# Point mutations in a minibinder against flagellar FliJ

The target is the flagellar protein FliJ from Bacillaceae.

Target sequence: MADSKTLEKLLDLRDRDKQTAQKDYKLSVERFEDVASEMYTLLKKKEDAEAAYQREIGEAPAFVGSLTSHSEYIAKLKTKIARLQTAVGNARKDMETKQDKLTAAYVETKKFERIIERKKEKHQAVVKAEESKQMDEISTLQFNKNRDW

Starting minibinder, 64 residues: MIEALLRSSNGWAARFAMIFLRRVRKEAEDNGKTPEERERALRSLFRRVRSDPDFAEVFEALLE

Computed backbone of the complex, before any changes:
């Protein structure tokens, strides 16, 4: 098994990978939220345009040129909304991919932390046992020295 | 209520709906609209979003 310095360098690399994955995930969430907010704006514009169109039809006399302009605007909005639905799907997929990468990076970091923690615990137990043995030996020597008198 | 349901849900559909809800809430606050008017606006806008099982589940109670 690698020495303690090598393991700590590997943990540092895994932690840097995790930080990069966190940043990528946050950016992908922001992009998804931007596309979702744009979808809201277009849906709201279309709803308002449709409401204006219905009011104009219900109030006589209707002006044919105005009705044609509203209809064309609504059709353009429908086209933009359809294209944006594809963009939402793409942003969703990217966000999900980044989330999976972040989860994997987090798991890898935790694995290395556990390995280092277990090695540290084993080393501390060995050191404690050796200190206890050395203290017993020192006490025995001091006792025997004092008794020769 | 709607916010509580969305916060308990995982996945993209809940996040998408929370963005819409946040936008509707901000506009309602700017224009002084009631909670009922906000929920009505949300239902109207979402009626045309193609349903996904997770998304449909969240909004079935709102659309009925």
């Amino acid at each position: 098994m690698a020495d303690s310095k090598t393991l700590e360098k590997l943990l540092d690399l895994r932690d840097r990978d995790k930080q990069t994955a966190q940043k990528d995930y946050k950016l992908s969430v922001e992009r998804f939220e931007d596309v979702a907010s744009e979808m809201y704006t277009l849906l709201k514009k279309k709803e308002d345009a449709e409401a204006a169109y219905q009011r104009e039809i219900g109030e006589a006399p209707a002006f044919v040129g105005s009705l044609t302009s509203h209809s064309e605007y609504i059709a353009k909005l429908k086209t933009k909304i359809a294209r944006l639905q594809t963009a939402v799907g793409n942003a969703r997929k990217d966000m999900e991919t980044k989330q999976d990468k972040l989860t994997a990076a987090y798991v890898e970091t935790k694995k290395f932390e556990r390995i280092i923690e277990r090695k540290k615990e084993k080393h501390q137990a060995v050191v404690k046992a050796e200190e206890s043995k050395q203290m017993d030996e020192i006490s025995t020597l001091q006792f025997n020295k004092n008794r020769d008198w | 209520m709607i916010e509580a349901l969305l916060r308990s849900s995982n996945g993209w559909a809940a996040r998408f709906a929370m963005i819409f809800l946040r936008r509707v809430r901000k506009e309602a606050e700017d224009n002084g609209k009631t909670p009922e008017e906000r929920e009505r606006a949300l239902r109207s806008l979402f009626r045309r979003v193609r349903s996904d099982p997770d998304f449909a589940e969240v909004f079935e109670a709102l659309l009925e």

The site is a helical surface of FliJ. One stretch presents Val29, Phe32, Ala36, Met39, Tyr40 and Leu43 alongside the polar Glu33, Ser37 and Thr41, while another contributes Val88, Arg92 and Met95. The starting binder lays its second helix along this surface.

All structures here are computed, and every statement about binding comes from a prediction, not a measurement. Each mutant is built on and compared with the template, the best design so far, which is initially the starting sequence.

## Lysine in place of Ile19

Binder Ile19, on the second helix, rests against target Glu33, Ala36 and Ser37. In the prediction, lysine here seems to hurt binding badly. The mutant has no reliable pose, but a long, charged chain plausibly sits poorly over the small, nonpolar Ala36.

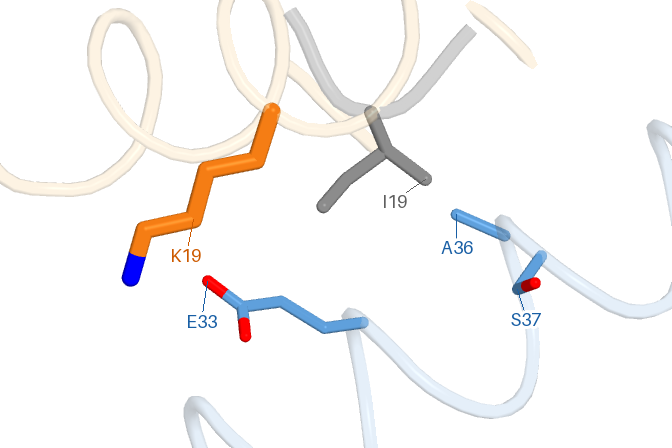
Lysine (orange) in place of Ile19 (gray), laid onto the template's pose, with target Glu33, Ala36 and Ser37 in blue. The close-ups each come from a single predicted structure, whose polar contacts are dashed; the discussion ignores those that don't recur across predictions.

## Tryptophan in place of Val24

Binder Val24, farther along the same helix, touches target Tyr40. The predicted effect of tryptophan on binding is negative, so valine stays. The new ring cannot be placed with confidence, and it may be too bulky for the space beside the tyrosine.

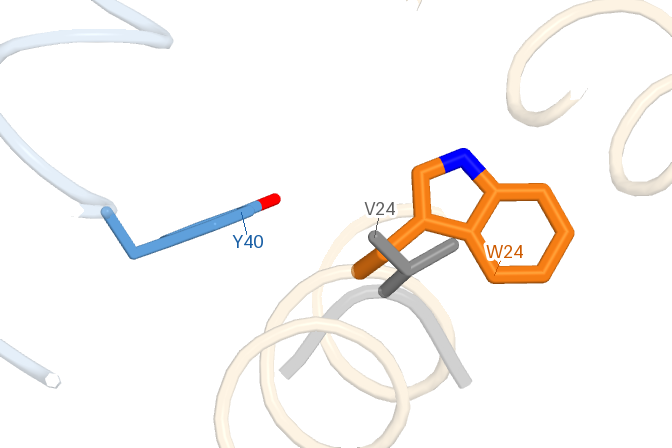
Tryptophan in place of Val24, with target Tyr40.

## Alanine in place of Arg23

Arg23, also on the binder's second helix, hydrogen-bonds to target Thr41 and to both the side chain and backbone of Ser37, while lying against Tyr40. With alanine in place, the target is predicted to be engaged far worse than by the template. No dependable pose emerges, though a methyl group cannot supply those hydrogen bonds, and their loss is the likely cost.

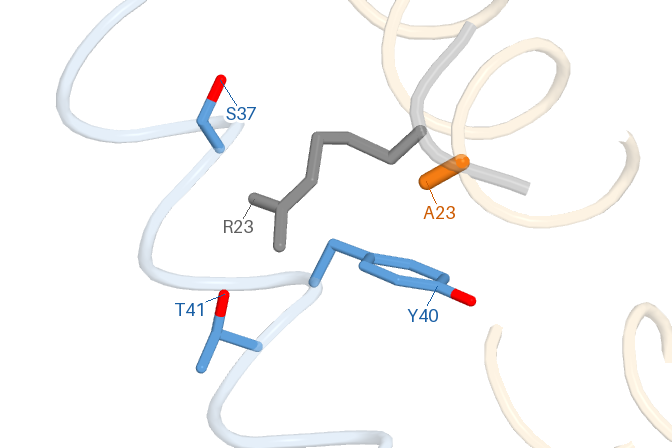
Alanine in place of Arg23, with target Ser37, Tyr40 and Thr41.

## Leucine in place of Ile19

This mutation keeps the size of the side chain facing target Glu33, Ala36 and Ser37 but moves its branch point outward. Leucine seems to hurt modelled binding severely. Its contacts are uncertain, but the result suggests that hydrophobicity is not enough here and that shape matters.

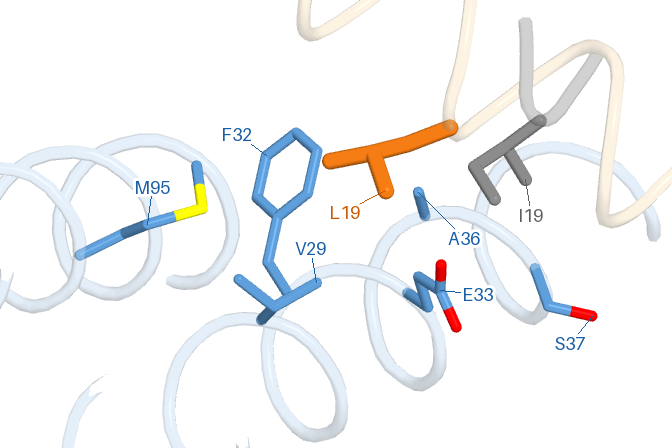
Leucine in place of Ile19, with target residues including Glu33, Ala36 and Ser37.

## Glutamine in place of Arg23

Glutamine offers a shorter, neutral polar group where arginine meets target Ser37, Tyr40 and Thr41. Its computed effect on binding is negative. The complex is poorly defined, so it is only an inference that the amide cannot span the same hydrogen-bond partners.

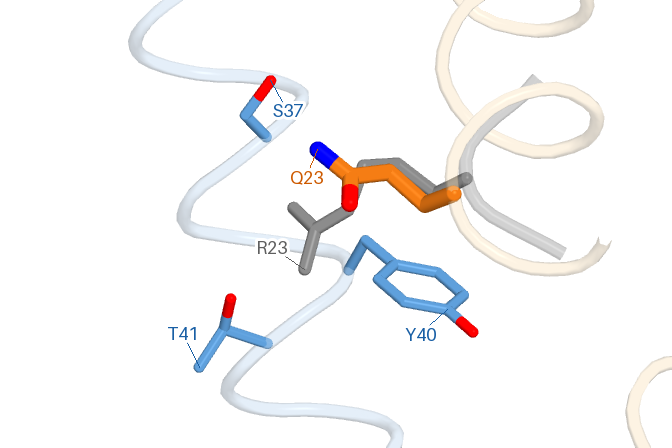
Glutamine in place of Arg23, with target Ser37, Tyr40 and Thr41.

## Phenylalanine in place of Ile19

An aromatic ring replaces the branched chain over target Glu33, Ala36 and Ser37. With phenylalanine in place, modelled engagement is much worse than the template's. There is no trustworthy pose to inspect, but the ring may hold the helices too far apart.

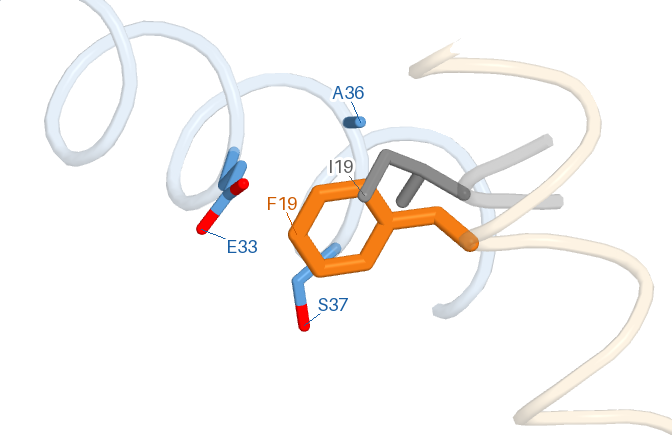
Phenylalanine in place of Ile19, with target Glu33, Ala36 and Ser37.

## Glutamine in place of Arg15

Binder Arg15, early in the second helix, lies across target Val29 and Phe32. Glutamine seems to hurt predicted binding greatly and leaves the binder's placement unsettled. It may give up both arginine's reach and a useful positive charge near target Glu33.

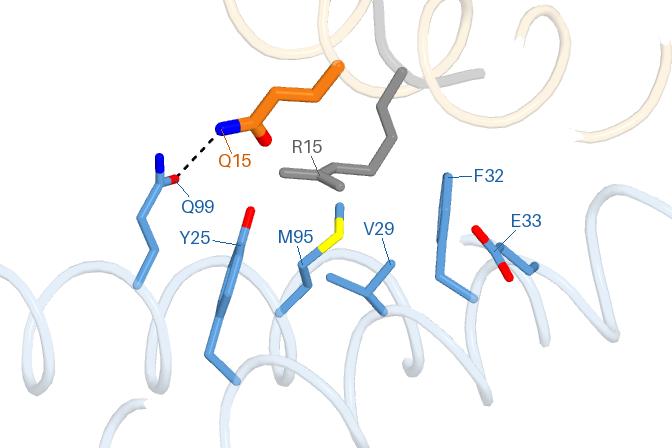
Glutamine in place of Arg15, with target residues including Val29, Phe32 and Glu33.

## Leucine in place of Arg15

Leucine puts a purely nonpolar side chain where arginine touches target Val29 and Phe32. The predicted effect on binding is strongly negative. No firm contacts can be assigned, but matching the hydrophobic character of those neighbours appears insufficient.

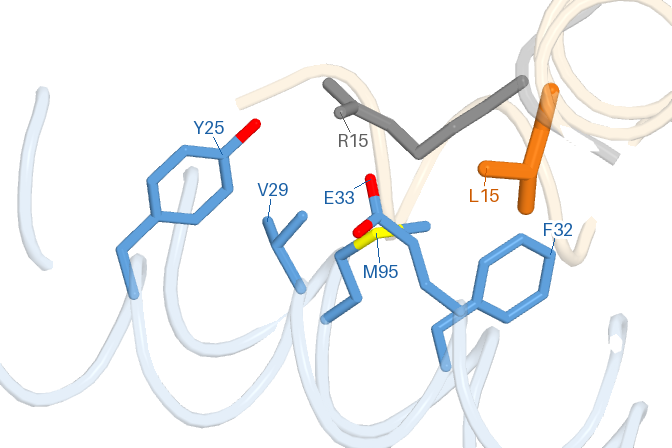
Leucine in place of Arg15, laid onto the template's pose, with target residues including Val29, Phe32 and Glu33.

## Tryptophan in place of Arg23

A broad indole ring replaces the arginine that lies on target Tyr40 and bonds to Ser37 and Thr41. With tryptophan in place, the target is expected to be engaged far less well than by the template. The pose is unreliable, and the rigid ring probably cannot reproduce arginine's hydrogen bonding.

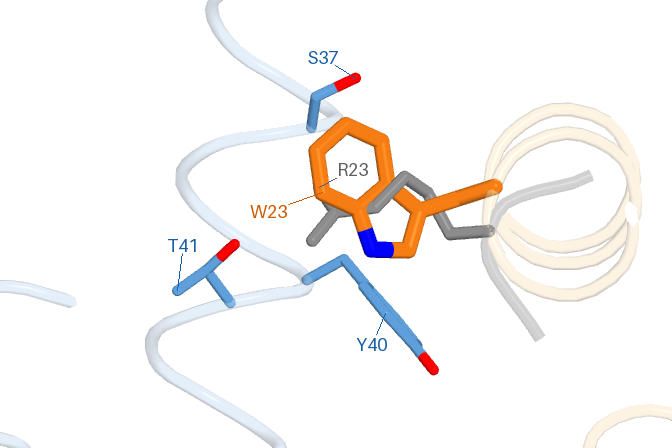
Tryptophan in place of Arg23, with target Ser37, Tyr40 and Thr41.

## Glutamine in place of Ile19

Glutamine brings an amide to the spot where isoleucine contacts target Glu33, Ala36 and Ser37. It seems to hurt computed binding sharply, and the starting design remains the template. No convincing arrangement is found, perhaps because a longer, flexible polar chain covers Ala36 poorly.

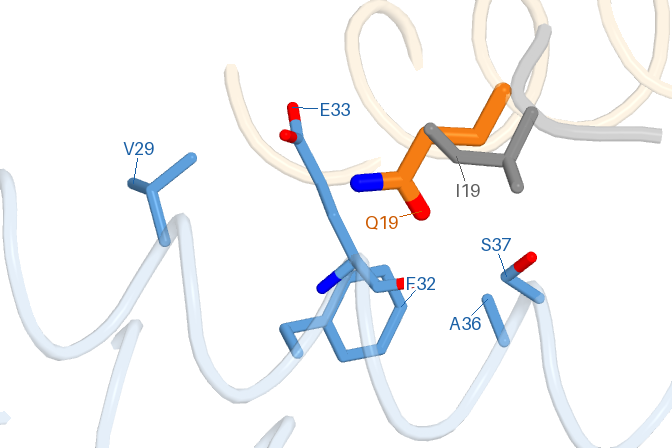
Glutamine in place of Ile19, laid onto the template's pose, with target residues including Glu33, Ala36 and Ser37.

## Valine in place of Ile19

Valine removes one carbon from the side chain against target Glu33, Ala36 and Ser37. The predicted effect on binding is strongly positive, and this mutant becomes the template.

Val19 touches the same target residues, and binder Arg22 gains a salt bridge to target Glu33. Valine branches next to the backbone, as isoleucine does, but is shorter, which may let the helix settle more snugly. A tight space would also account for the losses with lysine, leucine, phenylalanine and glutamine, all of which carry bulk farther out.

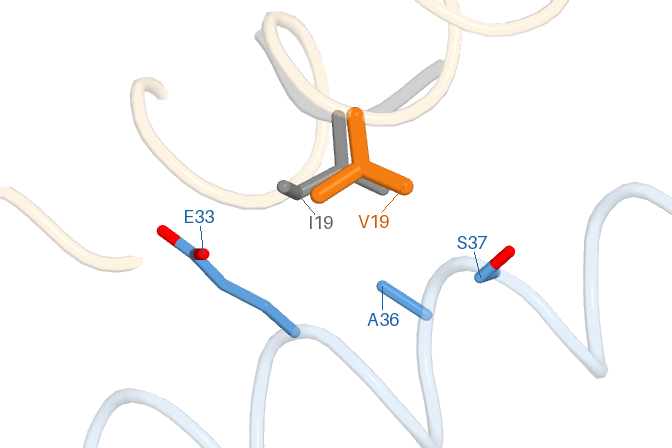
Valine in place of Ile19, with target Glu33, Ala36 and Ser37.

## Histidine in place of Arg15

In the new template, binder Arg15 touches target Val29, Phe32 and Met95, hydrogen-bonds to Tyr25 and forms a salt bridge with Glu33. Histidine seems to hurt predicted binding heavily.

His15 still meets target Val29 and Phe32, but loses Tyr25 and Met95, and the salt bridge becomes a hydrogen bond. Binder Arg48 also stops resting against target Glu47. Together with glutamine and leucine, this suggests that position 15 needs length combined with positive charge.

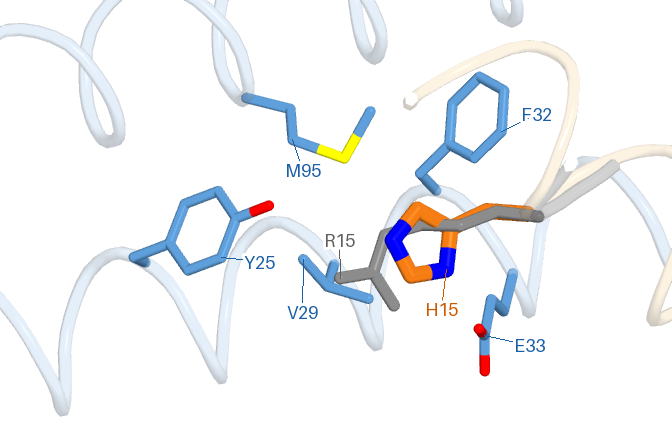
Histidine in place of Arg15, with target Tyr25, Val29, Phe32, Glu33 and Met95.

## Lysine in place of Arg23

Lysine keeps the charge of the arginine that contacts target Ser37, Tyr40 and Thr41. With it in place, the target is predicted to be engaged worse than by the template.

Lys23 lies against Ser37 and Tyr40 and still hydrogen-bonds to the serine, but the bonds to the serine backbone and Thr41 disappear. As alanine, glutamine and tryptophan also fall short, the likely requirement is arginine's forked tip, which can donate to several partners at once.

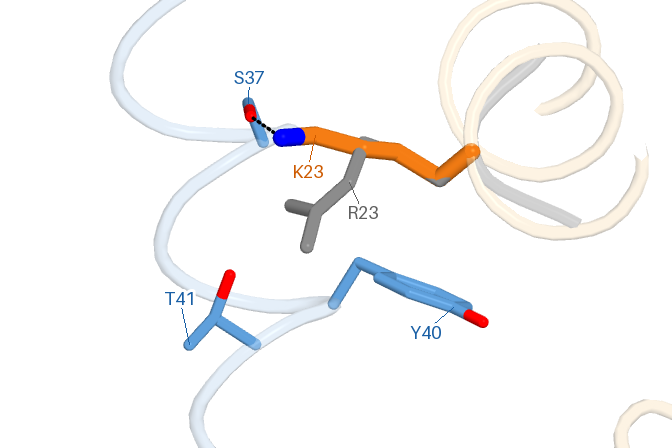
Lysine in place of Arg23, with target Ser37, Tyr40 and Thr41.

## Asparagine in place of Asp52

Asp52 sits in a binder loop, close to the similarly negative target Glu47. Asparagine seems to help modelled binding, and the template now carries both Val19 and Asn52.

Asn52 only grazes Glu47, so relief of charge repulsion is the probable benefit. Elsewhere, binder Val58 gains contact with target Leu43, binder Arg15 loses its hydrogen bond to target Tyr25, and binder Arg48 loses its packing against Glu47, though that pair is salt-bridged in this mutant.

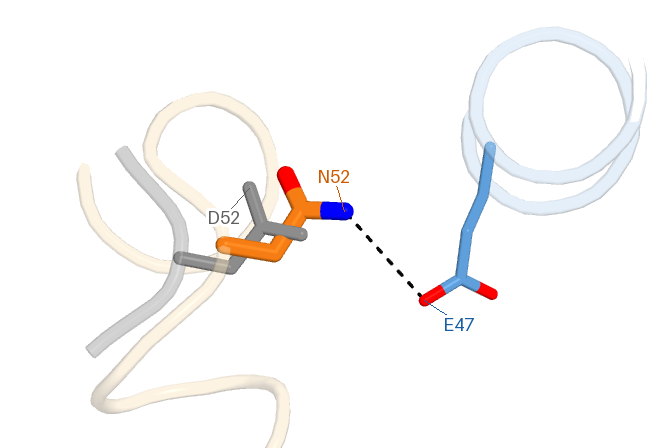
Asparagine in place of Asp52, with target Glu47.

## Glutamate in place of Asp54

Asp54, on the binder's fourth helix, rests against target Lys46 and forms a salt bridge with it, near the negative target Glu50. The computed effect of glutamate on binding is strongly negative, so aspartate stays.

Glu54 loses Lys46 and instead has a backbone hydrogen bond with target Gln85. Binder Trp12 loses target Met95 and Glu96, and binder Phe16 loses target Met39. Meanwhile, binder Arg15, Leu45 and Arg48 gain contacts with target Tyr25, Tyr40 and Glu47, respectively. Such scattered changes suggest that the extra carbon shifts the whole binder, at the expense of its aromatic contacts.

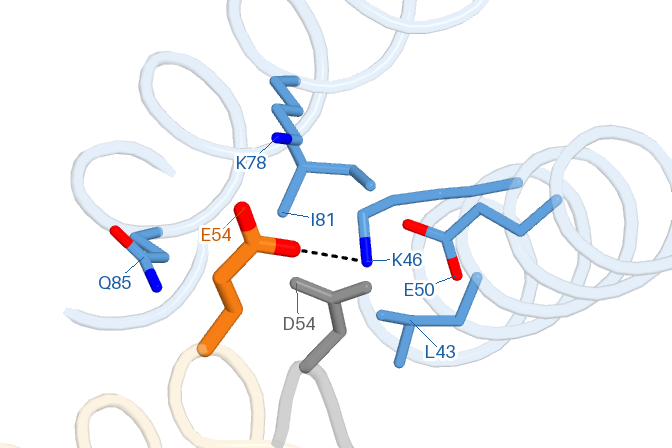
Glutamate in place of Asp54, with target residues including Lys46, Glu50 and Gln85.

## Arginine in place of Asp30

Asp30, on the binder's second helix, has no persistent contact with FliJ. With arginine in place, the target is predicted to be engaged about as well as by the template, and the mutation is not kept. Arg30 finds no lasting partner either, so the reversed charge is probably too distant to matter.

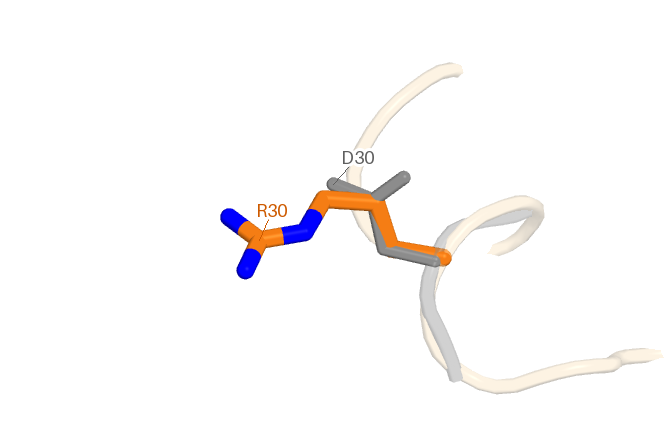
Arginine in place of Asp30, with no target residue near enough to be drawn.

## The final design

The best design has valine in place of Ile19 and asparagine in place of Asp52. Its interface is modelled with confidence, and its predicted binding is far better than that of the start.

Final sequence: MIEALLRSSNGWAARFAMVFLRRVRKEAEDNGKTPEERERALRSLFRRVRSNPDFAEVFEALLE

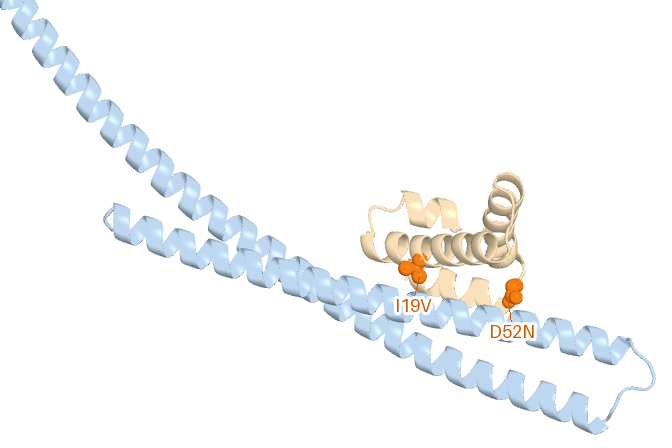
The final complex, with FliJ in pale blue, the binder in pale orange and the Val19 and Asn52 side chains as orange spheres.

## What FliJ wants from a binder

The predictions favor an interface carried by the binder's second helix. Position 19 suits compact valine over target Ala36. Arginine is preferred at 15, where it crosses target Val29 and Phe32 and joins binder Arg22 in pairing with target Glu33, and at 23, where it bonds to target Ser37 and Thr41.

Binder Trp12, Phe16 and Phe20 cover the target's hydrophobic strip of Phe32, Met39, Leu43, Val88 and Met95, helped by binder Phe55 and Val58, though no mutant tests these binder residues. Binder Val24 and Glu27 meet target Tyr40. Farther along, the predictions favor a neutral amide at 52 beside target Glu47 and a short acid at 54 for target Lys46.

The changes to avoid, on these predictions, are longer or bulkier side chains at 19, tryptophan at 24, replacing Arg15 or Arg23, negative charge at 52, and lengthening Asp54. Even a substitution that preserves charge or hydrophobicity can miss the shape this surface appears to need.